A nanobody against a DUF4258 protein from the Bacillus cereus group

The surface this nanobody covers is formed by one face of a helix, neighbouring strands and two loops, one rich in aspartate and the other carrying exposed hydrophobic side chains. It belongs to a DUF4258 domain-containing protein from the Bacillus cereus group. All structures and effects here are computed by comparing predicted interfaces, and none is measured.

Target sequence, possibly one domain of the protein: MSNSYFSYELSRIRKSLKEQRVLIGGHTELRCMKRGYFRKDIISCLNSGEITRVQNDSDDTKYIIEGEDSDGNPVVAVVAIRNMVEFDFKLVTFMPPVDNKRFSRVIGIKDTISYRVAI

Starting nanobody: QVQLQESGGGTVQPGGSLKLSCSAAPEITRSSNYLGWFRQAPGQEREFVAGIRWKNGRAYYADSVKGRFTISRDNAMNAVYLQMNSVKAEDTAVYYCAAARGILGGIDPERYDYWGQGTQVTVSS

The predicted pose of the binder on its target:
Amino acid sequence: MSNSYFSYELSRIRKSLKEQRVLIGGHTELRCMKRGYFRKDIISCLNSGEITRVQNDSDDTKYIIEGEDSDGNPVVAVVAIRNMVEFDFKLVTFMPPVDNKRFSRVIGIKDTISYRVAI
Amino acid sequence: QVQLQESGGGTVQPGGSLKLSCSAAPEITRSSNYLGWFRQAPGQEREFVAGIRWKNGRAYYADSVKGRFTISRDNAMNAVYLQMNSVKAEDTAVYYCAAARGILGGIDPERYDYWGQGTQVTVSS
């Protein structure tokens, strides 16, 4: 049901991925490598996942895609539209899913320095 | 009901200028993420001209009009404009205002939910 609301958007993102129009910047790529993710994991998520939420704020529209990496583990990709005519997108974030509500005051002391994003 | 109304069409000489207006009902601008202009010449398919993201006024243009046409909005008046400069014979067409409720507007007319009646622009050359 919820997947059908964004099926057009997801098909456009997948088409752009196939056409090498989903871009990744140096900062995002470095964070992916630090987390142990390769481009194949990003491709797997975008092809297997669904848009579960859209952030339509003042600057960008961002599409939150929940899917699986190449090993079948759950991951989240955040993709933003870069060019509305040619449908260039950029990968903003690629990370494992986290539940910050229950652990908002606990940042994993030994294993994370990531910033918690309040929504 | 759908309340998109174009105005400002007419005859213009090549190299001239013309400004089109589209008045939108408030419920259209509240529910739509994108407004834009399409055009259709006789015997041709409807083609994208320019669009604007209503929330922030960010514009995007077909390559054929980039640099010559400017889309803009007036938030208070619920209006969208198309300033057409340096017009060419190939700009002759019926121009349509359209609005899309989807979160990805783009250039495909089938993604636009609401349409005006159109206004004729004729470039005489």

Residues are numbered sequentially along each chain, without an antibody numbering scheme. The nanobody's binding loops are called CDR1, CDR2 and CDR3, and every replacement is made in the nanobody.

1. N56S shortens a CDR2 asparagine that hydrogen-bonds to the backbone of target Ser58. The resulting complex is predicted to be far looser than with the best design so far, the starting nanobody. The model cannot place the variant reliably, so its contacts are unknown. Serine can also form hydrogen bonds, but it may fall short of this backbone.

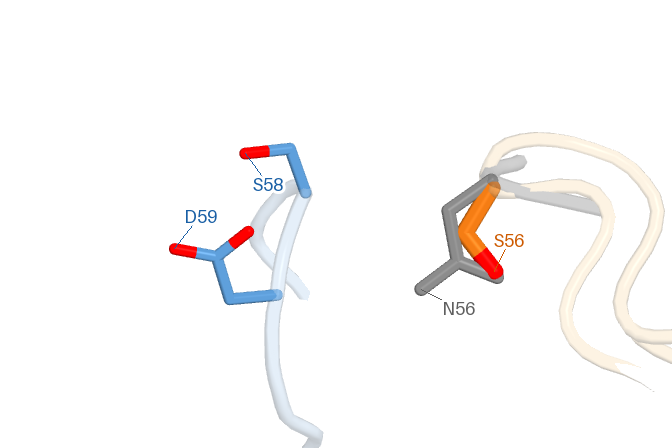
N56S laid onto the earlier design's pose near target Ser58 and Asp59, with the old side chain gray, the new one orange and target residues blue. Here and below, any dashes link polar atoms that lie close in one sampled model; the text follows the consensus of the predictions, so the two can differ.

2. Y34L exchanges the CDR1 tyrosine resting against target Met84 for leucine. The replacement severely compromises predicted affinity. No dependable binding geometry emerges. Methionine sulfur interacts well with aromatic rings, and a branched aliphatic side chain may be a poor substitute for that flat face.

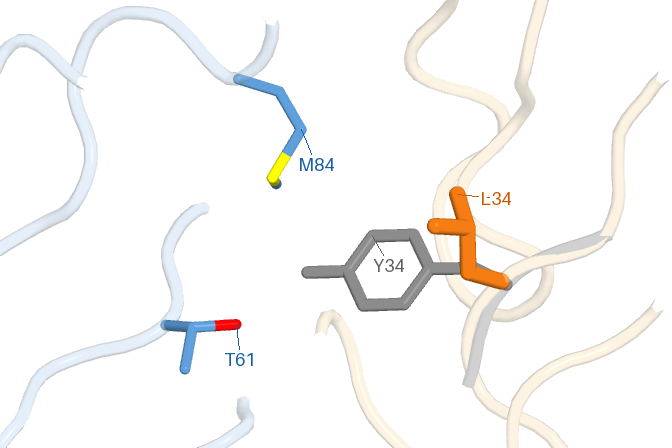
Y34L laid onto the earlier design's pose, with target Thr61 and Met84.

3. I107F and D108A alter adjacent CDR3 residues: Ile107 lies against target Val85, while Asp108 makes no consistent contact with the target. Versus the best design so far, the pair is predicted to bind much worse. The docking becomes uncertain. The ring might crowd the valine, or the aspartate might help shape CDR3, and this round cannot separate the two.

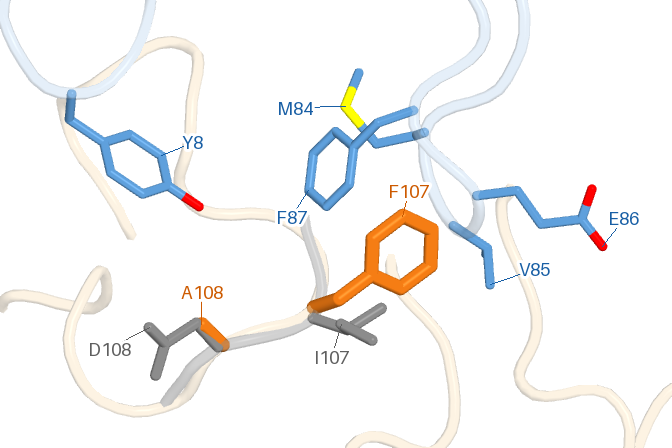
I107F and D108A laid onto the earlier design's pose, with target Tyr8, Met84, Val85, Glu86 and Phe87.

4. K55L replaces a CDR2 lysine that hydrogen-bonds to the backbone of target Asn56, and G102M adds a side chain at a CDR3 position with no persistent contact. For this pair, the model expects binding to fall sharply. It offers no trustworthy arrangement of the chains. Leucine's side chain cannot donate a hydrogen bond, and methionine may restrict a turn that glycine permits. Either could be responsible.

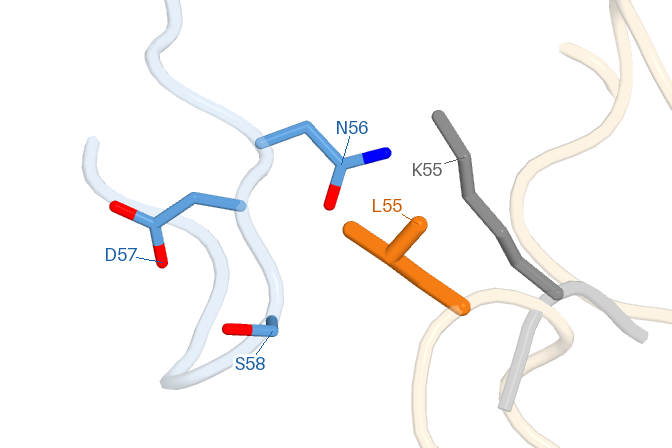
K55L with target Asn56, Asp57 and Ser58.

5. R53S cuts back a CDR2 arginine that hydrogen-bonds to target Asn56 and to the backbone of target Asp57 and Ser58. Put simply, the binder is expected to stick far less tightly. Its position on the target is unresolved. Arginine brings reach, several donors and a positive charge to an acidic loop, a combination serine probably cannot replace.

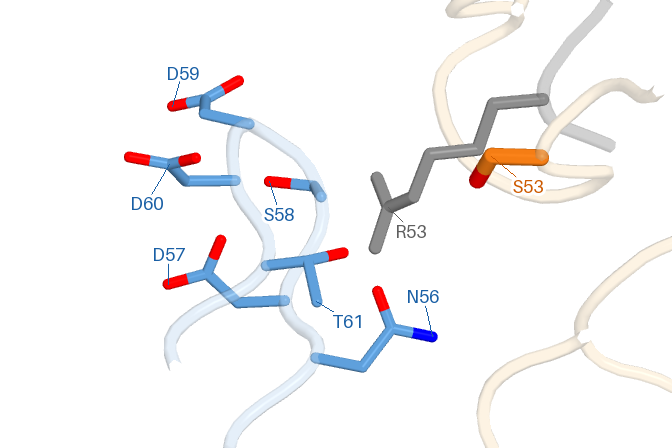
R53S with the target stretch from Asn56 to Thr61.

6. Y34R puts a long, charged side chain in place of the tyrosine that touches target Met84. The complex bearing it is modelled as much looser than with the best design so far. The model settles on no convincing fit. Since neither leucine nor arginine serves, the methionine seems to prefer a broad, uncharged ring, though the tyrosine could also support the nanobody's own loops.

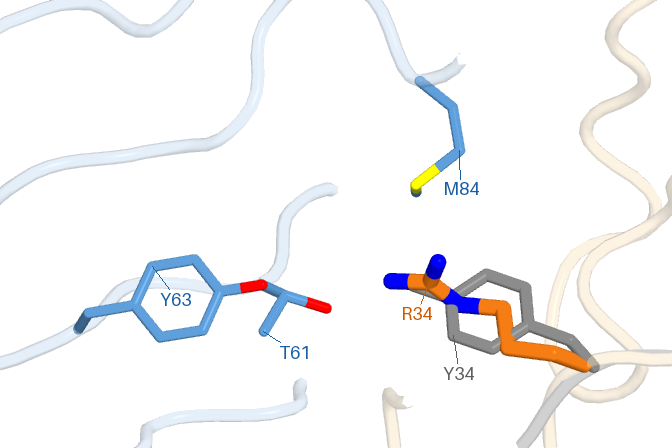
Y34R laid onto the earlier design's pose, with target Thr61, Tyr63 and Met84.

7. N56Q lengthens the binder asparagine bonded to the backbone of target Ser58. I103T accompanies it in CDR3, where isoleucine nestles against target Phe6, Glu9, Val54 and Tyr63 and makes a backbone hydrogen bond to that tyrosine. Together they greatly reduce predicted affinity. The new contacts cannot be read reliably. Glutamine may overshoot its partner, or threonine may be too polar for this largely hydrophobic patch.

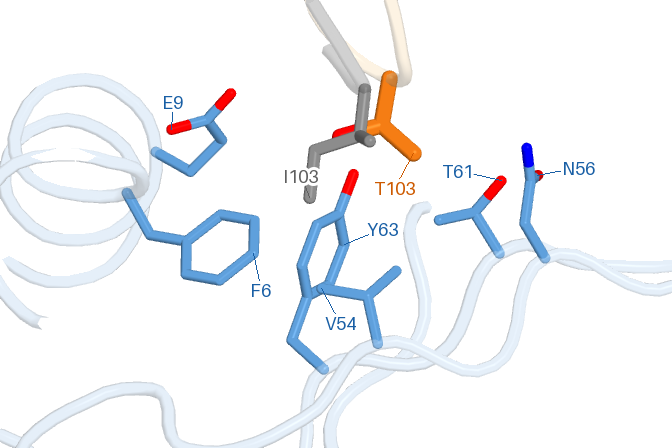
I103T laid onto the earlier design's pose, with target Phe6, Glu9, Val54, Asn56, Thr61 and Tyr63.

8. I103P changes only the isoleucine that meets target Phe6, Glu9, Val54 and Tyr63. Versus the best design so far, it is predicted to bind about equally well. Proline touches the same residues and keeps the backbone hydrogen bond, presumably through its carbonyl, since it has no amide hydrogen. A compact nonpolar ring appears sufficient here, but with no gain the isoleucine stays.

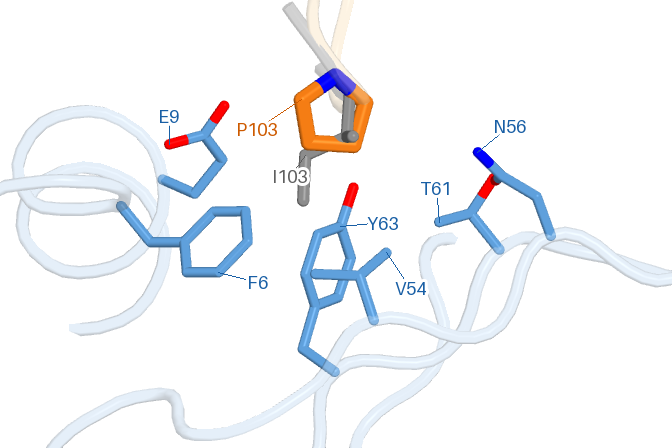
I103P with target Phe6, Glu9, Val54, Asn56, Thr61 and Tyr63.

9. L104D introduces a carboxylate where a CDR3 leucine sits among target Tyr8, Glu9, Arg12, Ile81, Met84 and Phe87. The model expects binding to drop steeply. It finds no well-defined complex. Although the target's Arg12 could offer a countercharge, burying aspartate among hydrophobic side chains and beside Glu9 is probably too costly.

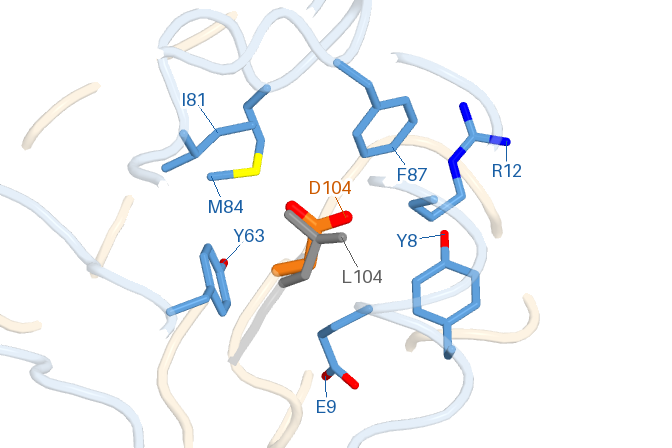
L104D laid onto the earlier design's pose, with target Tyr8, Glu9, Arg12, Tyr63, Ile81, Met84 and Phe87.

10. L104M gives the same position, in the pocket between the target's helix and its Ile81 and Phe87, an unbranched side chain. In plain terms, the binder is predicted to stick more tightly. Methionine keeps target Glu9, Arg12, Ile81 and Phe87, gives up Tyr8 and Met84, and reaches the strand residues Tyr63 and Phe89. Its slim, flexible chain probably threads deeper than leucine's forked end. This variant becomes the best design so far.

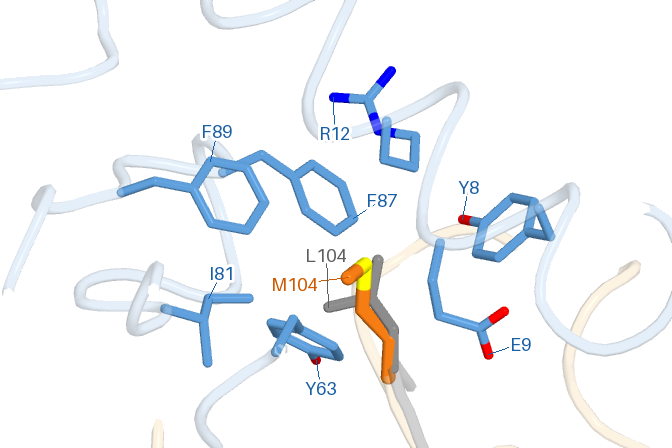
L104M with target Tyr8, Glu9, Arg12, Tyr63, Ile81, Phe87 and Phe89.

11. R53Q removes the charge from the arginine bonded to target Asn56 and Ser58, while M104F puts a ring in place of the methionine that reaches target Tyr63 and Phe89. The complex is predicted to be far looser than with the best design so far. Its geometry is left in doubt. Glutamine may share serine's lack of reach and charge, and phenylalanine may be too wide for the pocket, but neither is tested alone.

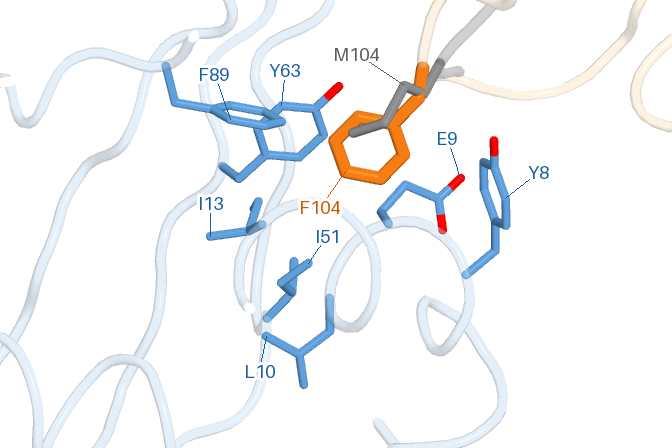
M104F laid onto the earlier design's pose, with target Tyr8, Glu9, Leu10, Ile13, Ile51, Tyr63 and Phe89.

12. Y60Q replaces the CDR2 tyrosine covering target Met84 and Val85, and G106F enlarges a CDR3 glycine that just grazes target Met84 and Phe87. These replacements badly weaken computed affinity. No credible docking results. Glutamine would offer the hydrophobic loop less cover, and there may be no room for a ring at the glycine, so the cause could lie at either position.

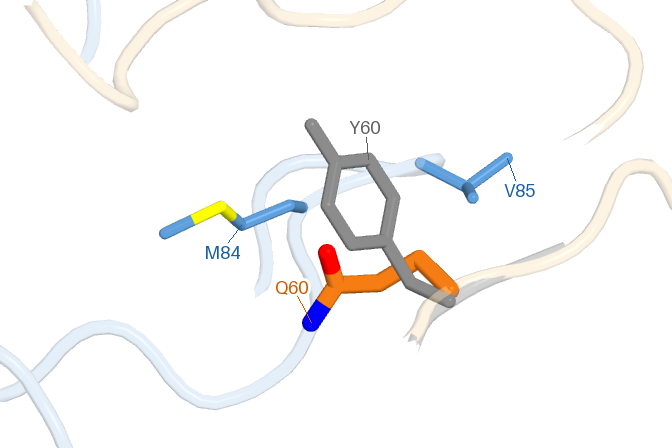
Y60Q laid onto the earlier design's pose, with target Met84 and Val85.

13. Y34F removes the hydroxyl from the tyrosine against target Met84, and G105N adds an amide to a CDR3 glycine that brushes the same methionine. Versus the best design so far, the pair is expected to bind much worse. Phe34 keeps its contact, and Asn105 only skims target Met84 and Phe87. Binder Arg53 gains a hydrogen bond to target Thr61 and contact with Met84, but loses its bond to the backbone of target Asn56. Binder Lys55 comes against target Ser58, while binder Arg58 loses its salt bridge to target Asp60 and Ile103 leaves target Phe6. This suggests a shifted interface, though the contacts do not show which replacement causes it.

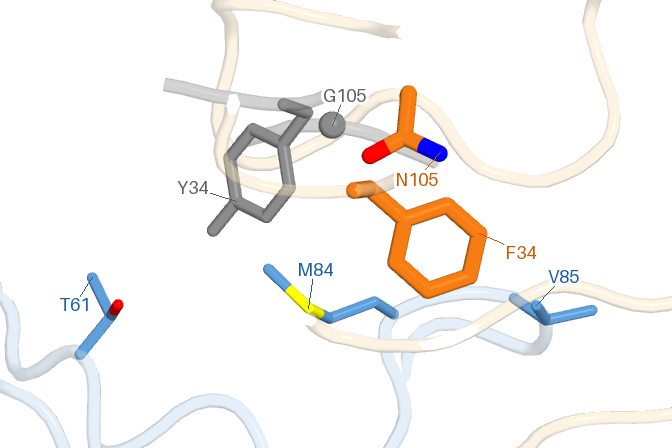
Y34F and G105N with target Thr61, Met84 and Val85.

14. R58Y replaces a CDR2 arginine that forms a salt bridge with target Asp60 but also lies near the like charge of target Arg82. For R58Y, the model expects binding to fall a long way. The variant has no reliable placement. Any relief from repulsion is apparently outweighed by losing a flexible, positive hydrogen-bond donor beside the acidic loop.

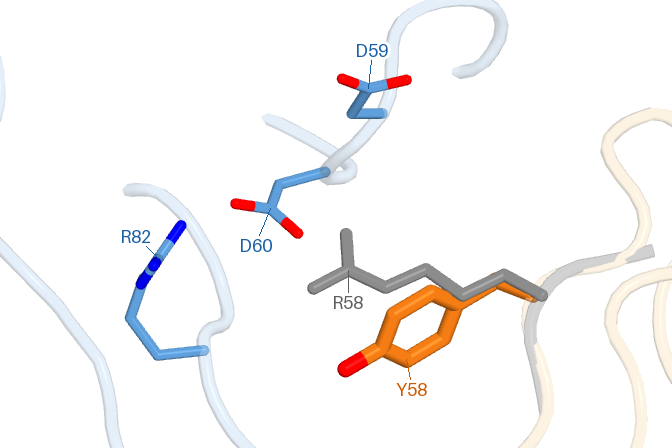
R58Y laid onto the earlier design's pose, with target Asp59, Asp60 and Arg82.

15. N33R enlarges a CDR1 asparagine that hydrogen-bonds to target Asn56, and R58K substitutes lysine for the arginine paired with target Asp60. Put simply, the two are predicted to make the binder stick much less tightly. How it would sit is unclear. Arginine may be too long for the asparagine's place, or lysine may not reproduce arginine's hydrogen bonds despite keeping its charge.

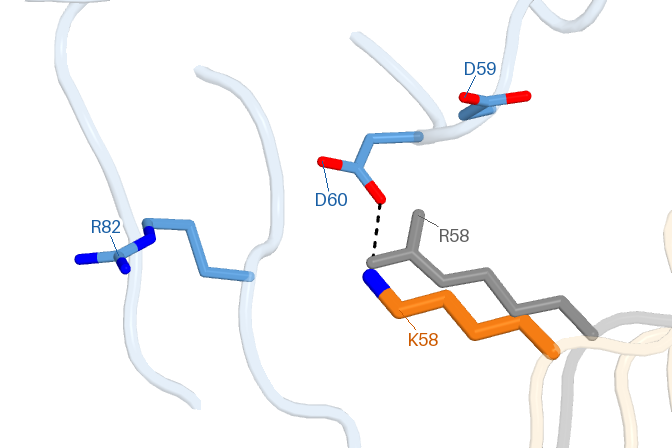
R58K with target Asp59, Asp60 and Arg82.

16. M104Y exchanges the methionine lodged among target Glu9, Arg12, Tyr63, Ile81, Phe87 and Phe89 for tyrosine. The complex bearing it is computed to be far looser than with the best design so far. No dependable structure of it is obtained. A rigid ring with a polar tip probably fits poorly in a pocket that accepts leucine and methionine, consistent with the earlier variant containing phenylalanine.

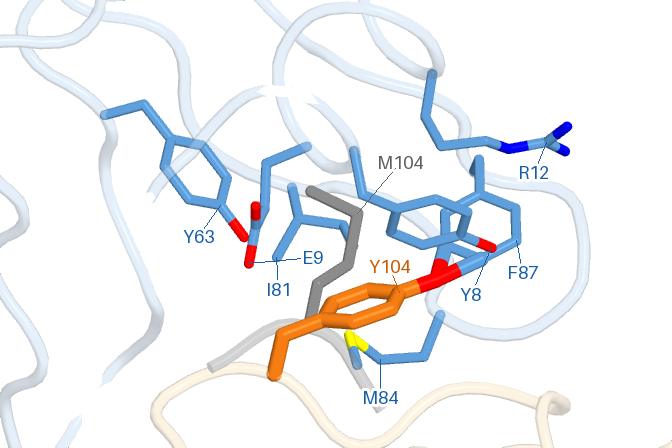
M104Y with target Tyr8, Glu9, Arg12, Tyr63, Ile81, Met84 and Phe87.

17. N33D turns the amide bonded to target Asn56 into a carboxylate of similar size, and G105P replaces the glycine lightly touching target Met84. The pair boosts predicted affinity. Asp33 keeps the hydrogen bond, and Pro105 rests more fully against the methionine. Binder Arg53 gains contact with target Asp60 but loses its bond to the backbone of target Asn56, and binder Arg58 loses its salt bridge, which therefore seems dispensable. Proline may stiffen CDR3 as well as adding nonpolar surface, and aspartate may be the better acceptor, but neither can be credited alone. Both are carried forward.

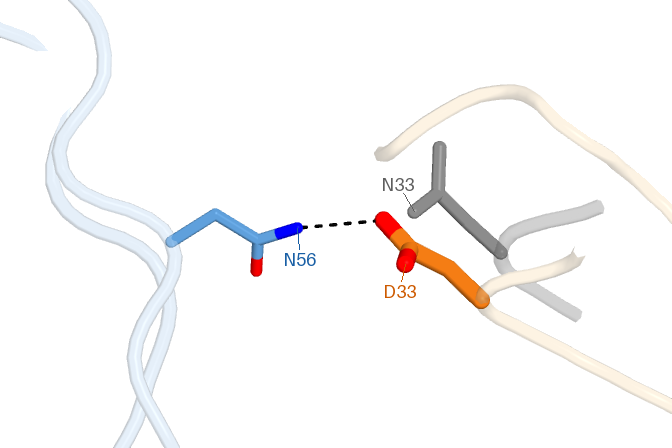
N33D with target Asn56.

18. I103G strips away the side chain touching target Phe6, Glu9, Val54, Thr61 and Tyr63, and M104V shortens the neighbouring methionine that extends to target Phe89. Versus the best design so far, this variant is predicted to bind far worse. The model cannot locate it on the target with confidence. Both replacements remove nonpolar surface and would probably leave gaps, though their separate costs are unknown.

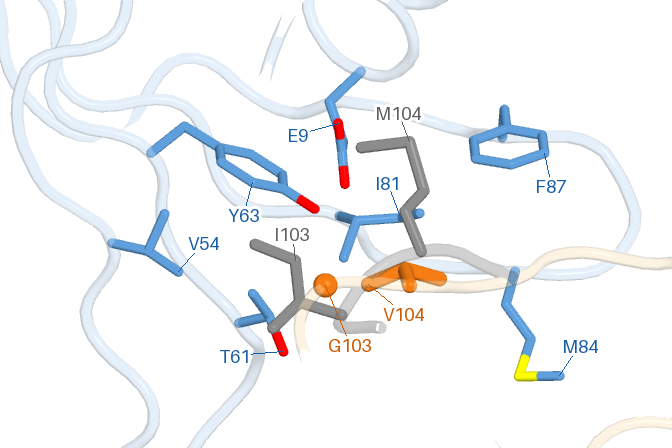
M104V and I103G with target Glu9, Val54, Thr61, Tyr63, Ile81, Met84 and Phe87.

The best design overall comes from round 17 and carries N33D, L104M and G105P. It is predicted to bind far better than the starting nanobody, and its modelled interface is moderately confident.

Final nanobody: QVQLQESGGGTVQPGGSLKLSCSAAPEITRSSDYLGWFRQAPGQEREFVAGIRWKNGRAYYADSVKGRFTISRDNAMNAVYLQMNSVKAEDTAVYYCAAARGIMPGIDPERYDYWGQGTQVTVSS

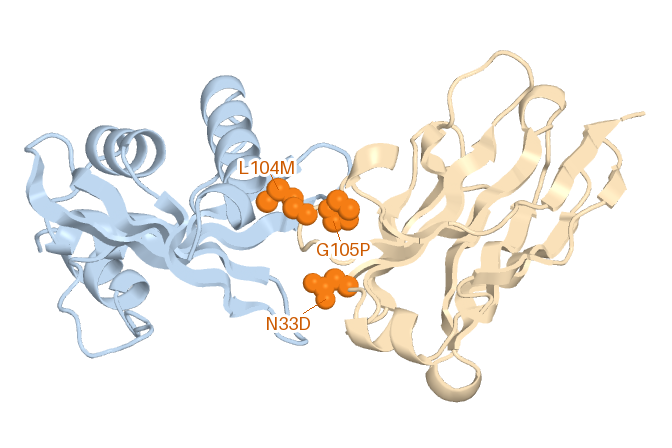
The whole final complex, with the target pale blue, the binder pale orange and the side chains that differ from the start as orange spheres.

The predictions favor a nonpolar CDR3 anchor between the target's helix and strands. Binder position 104 does best with a slender methionine reaching target Tyr63 and Phe89, while position 103 accepts isoleucine or proline, with its backbone bonded to Tyr63. Around target Met84 and Val85, the favored design keeps Tyr34, Tyr60 and Ile107 and adds Pro105.

Along the target loop from Asn56 to Asp60, the predictions favor hydrogen-bonding side chains of suitable length, many directed at the backbone. These are binder Asp33, Arg53, Lys55, Asn56 and Arg58, the last now bonded to the backbone of target Asp59. The evidence for positions 33, 55, 60, 105 and 107 comes only from paired replacements.

The clearest things to avoid in the binder, by these predictions, are aspartate or tyrosine at 104, leucine or arginine at 34, serine at 53 or 56, and tyrosine at 58.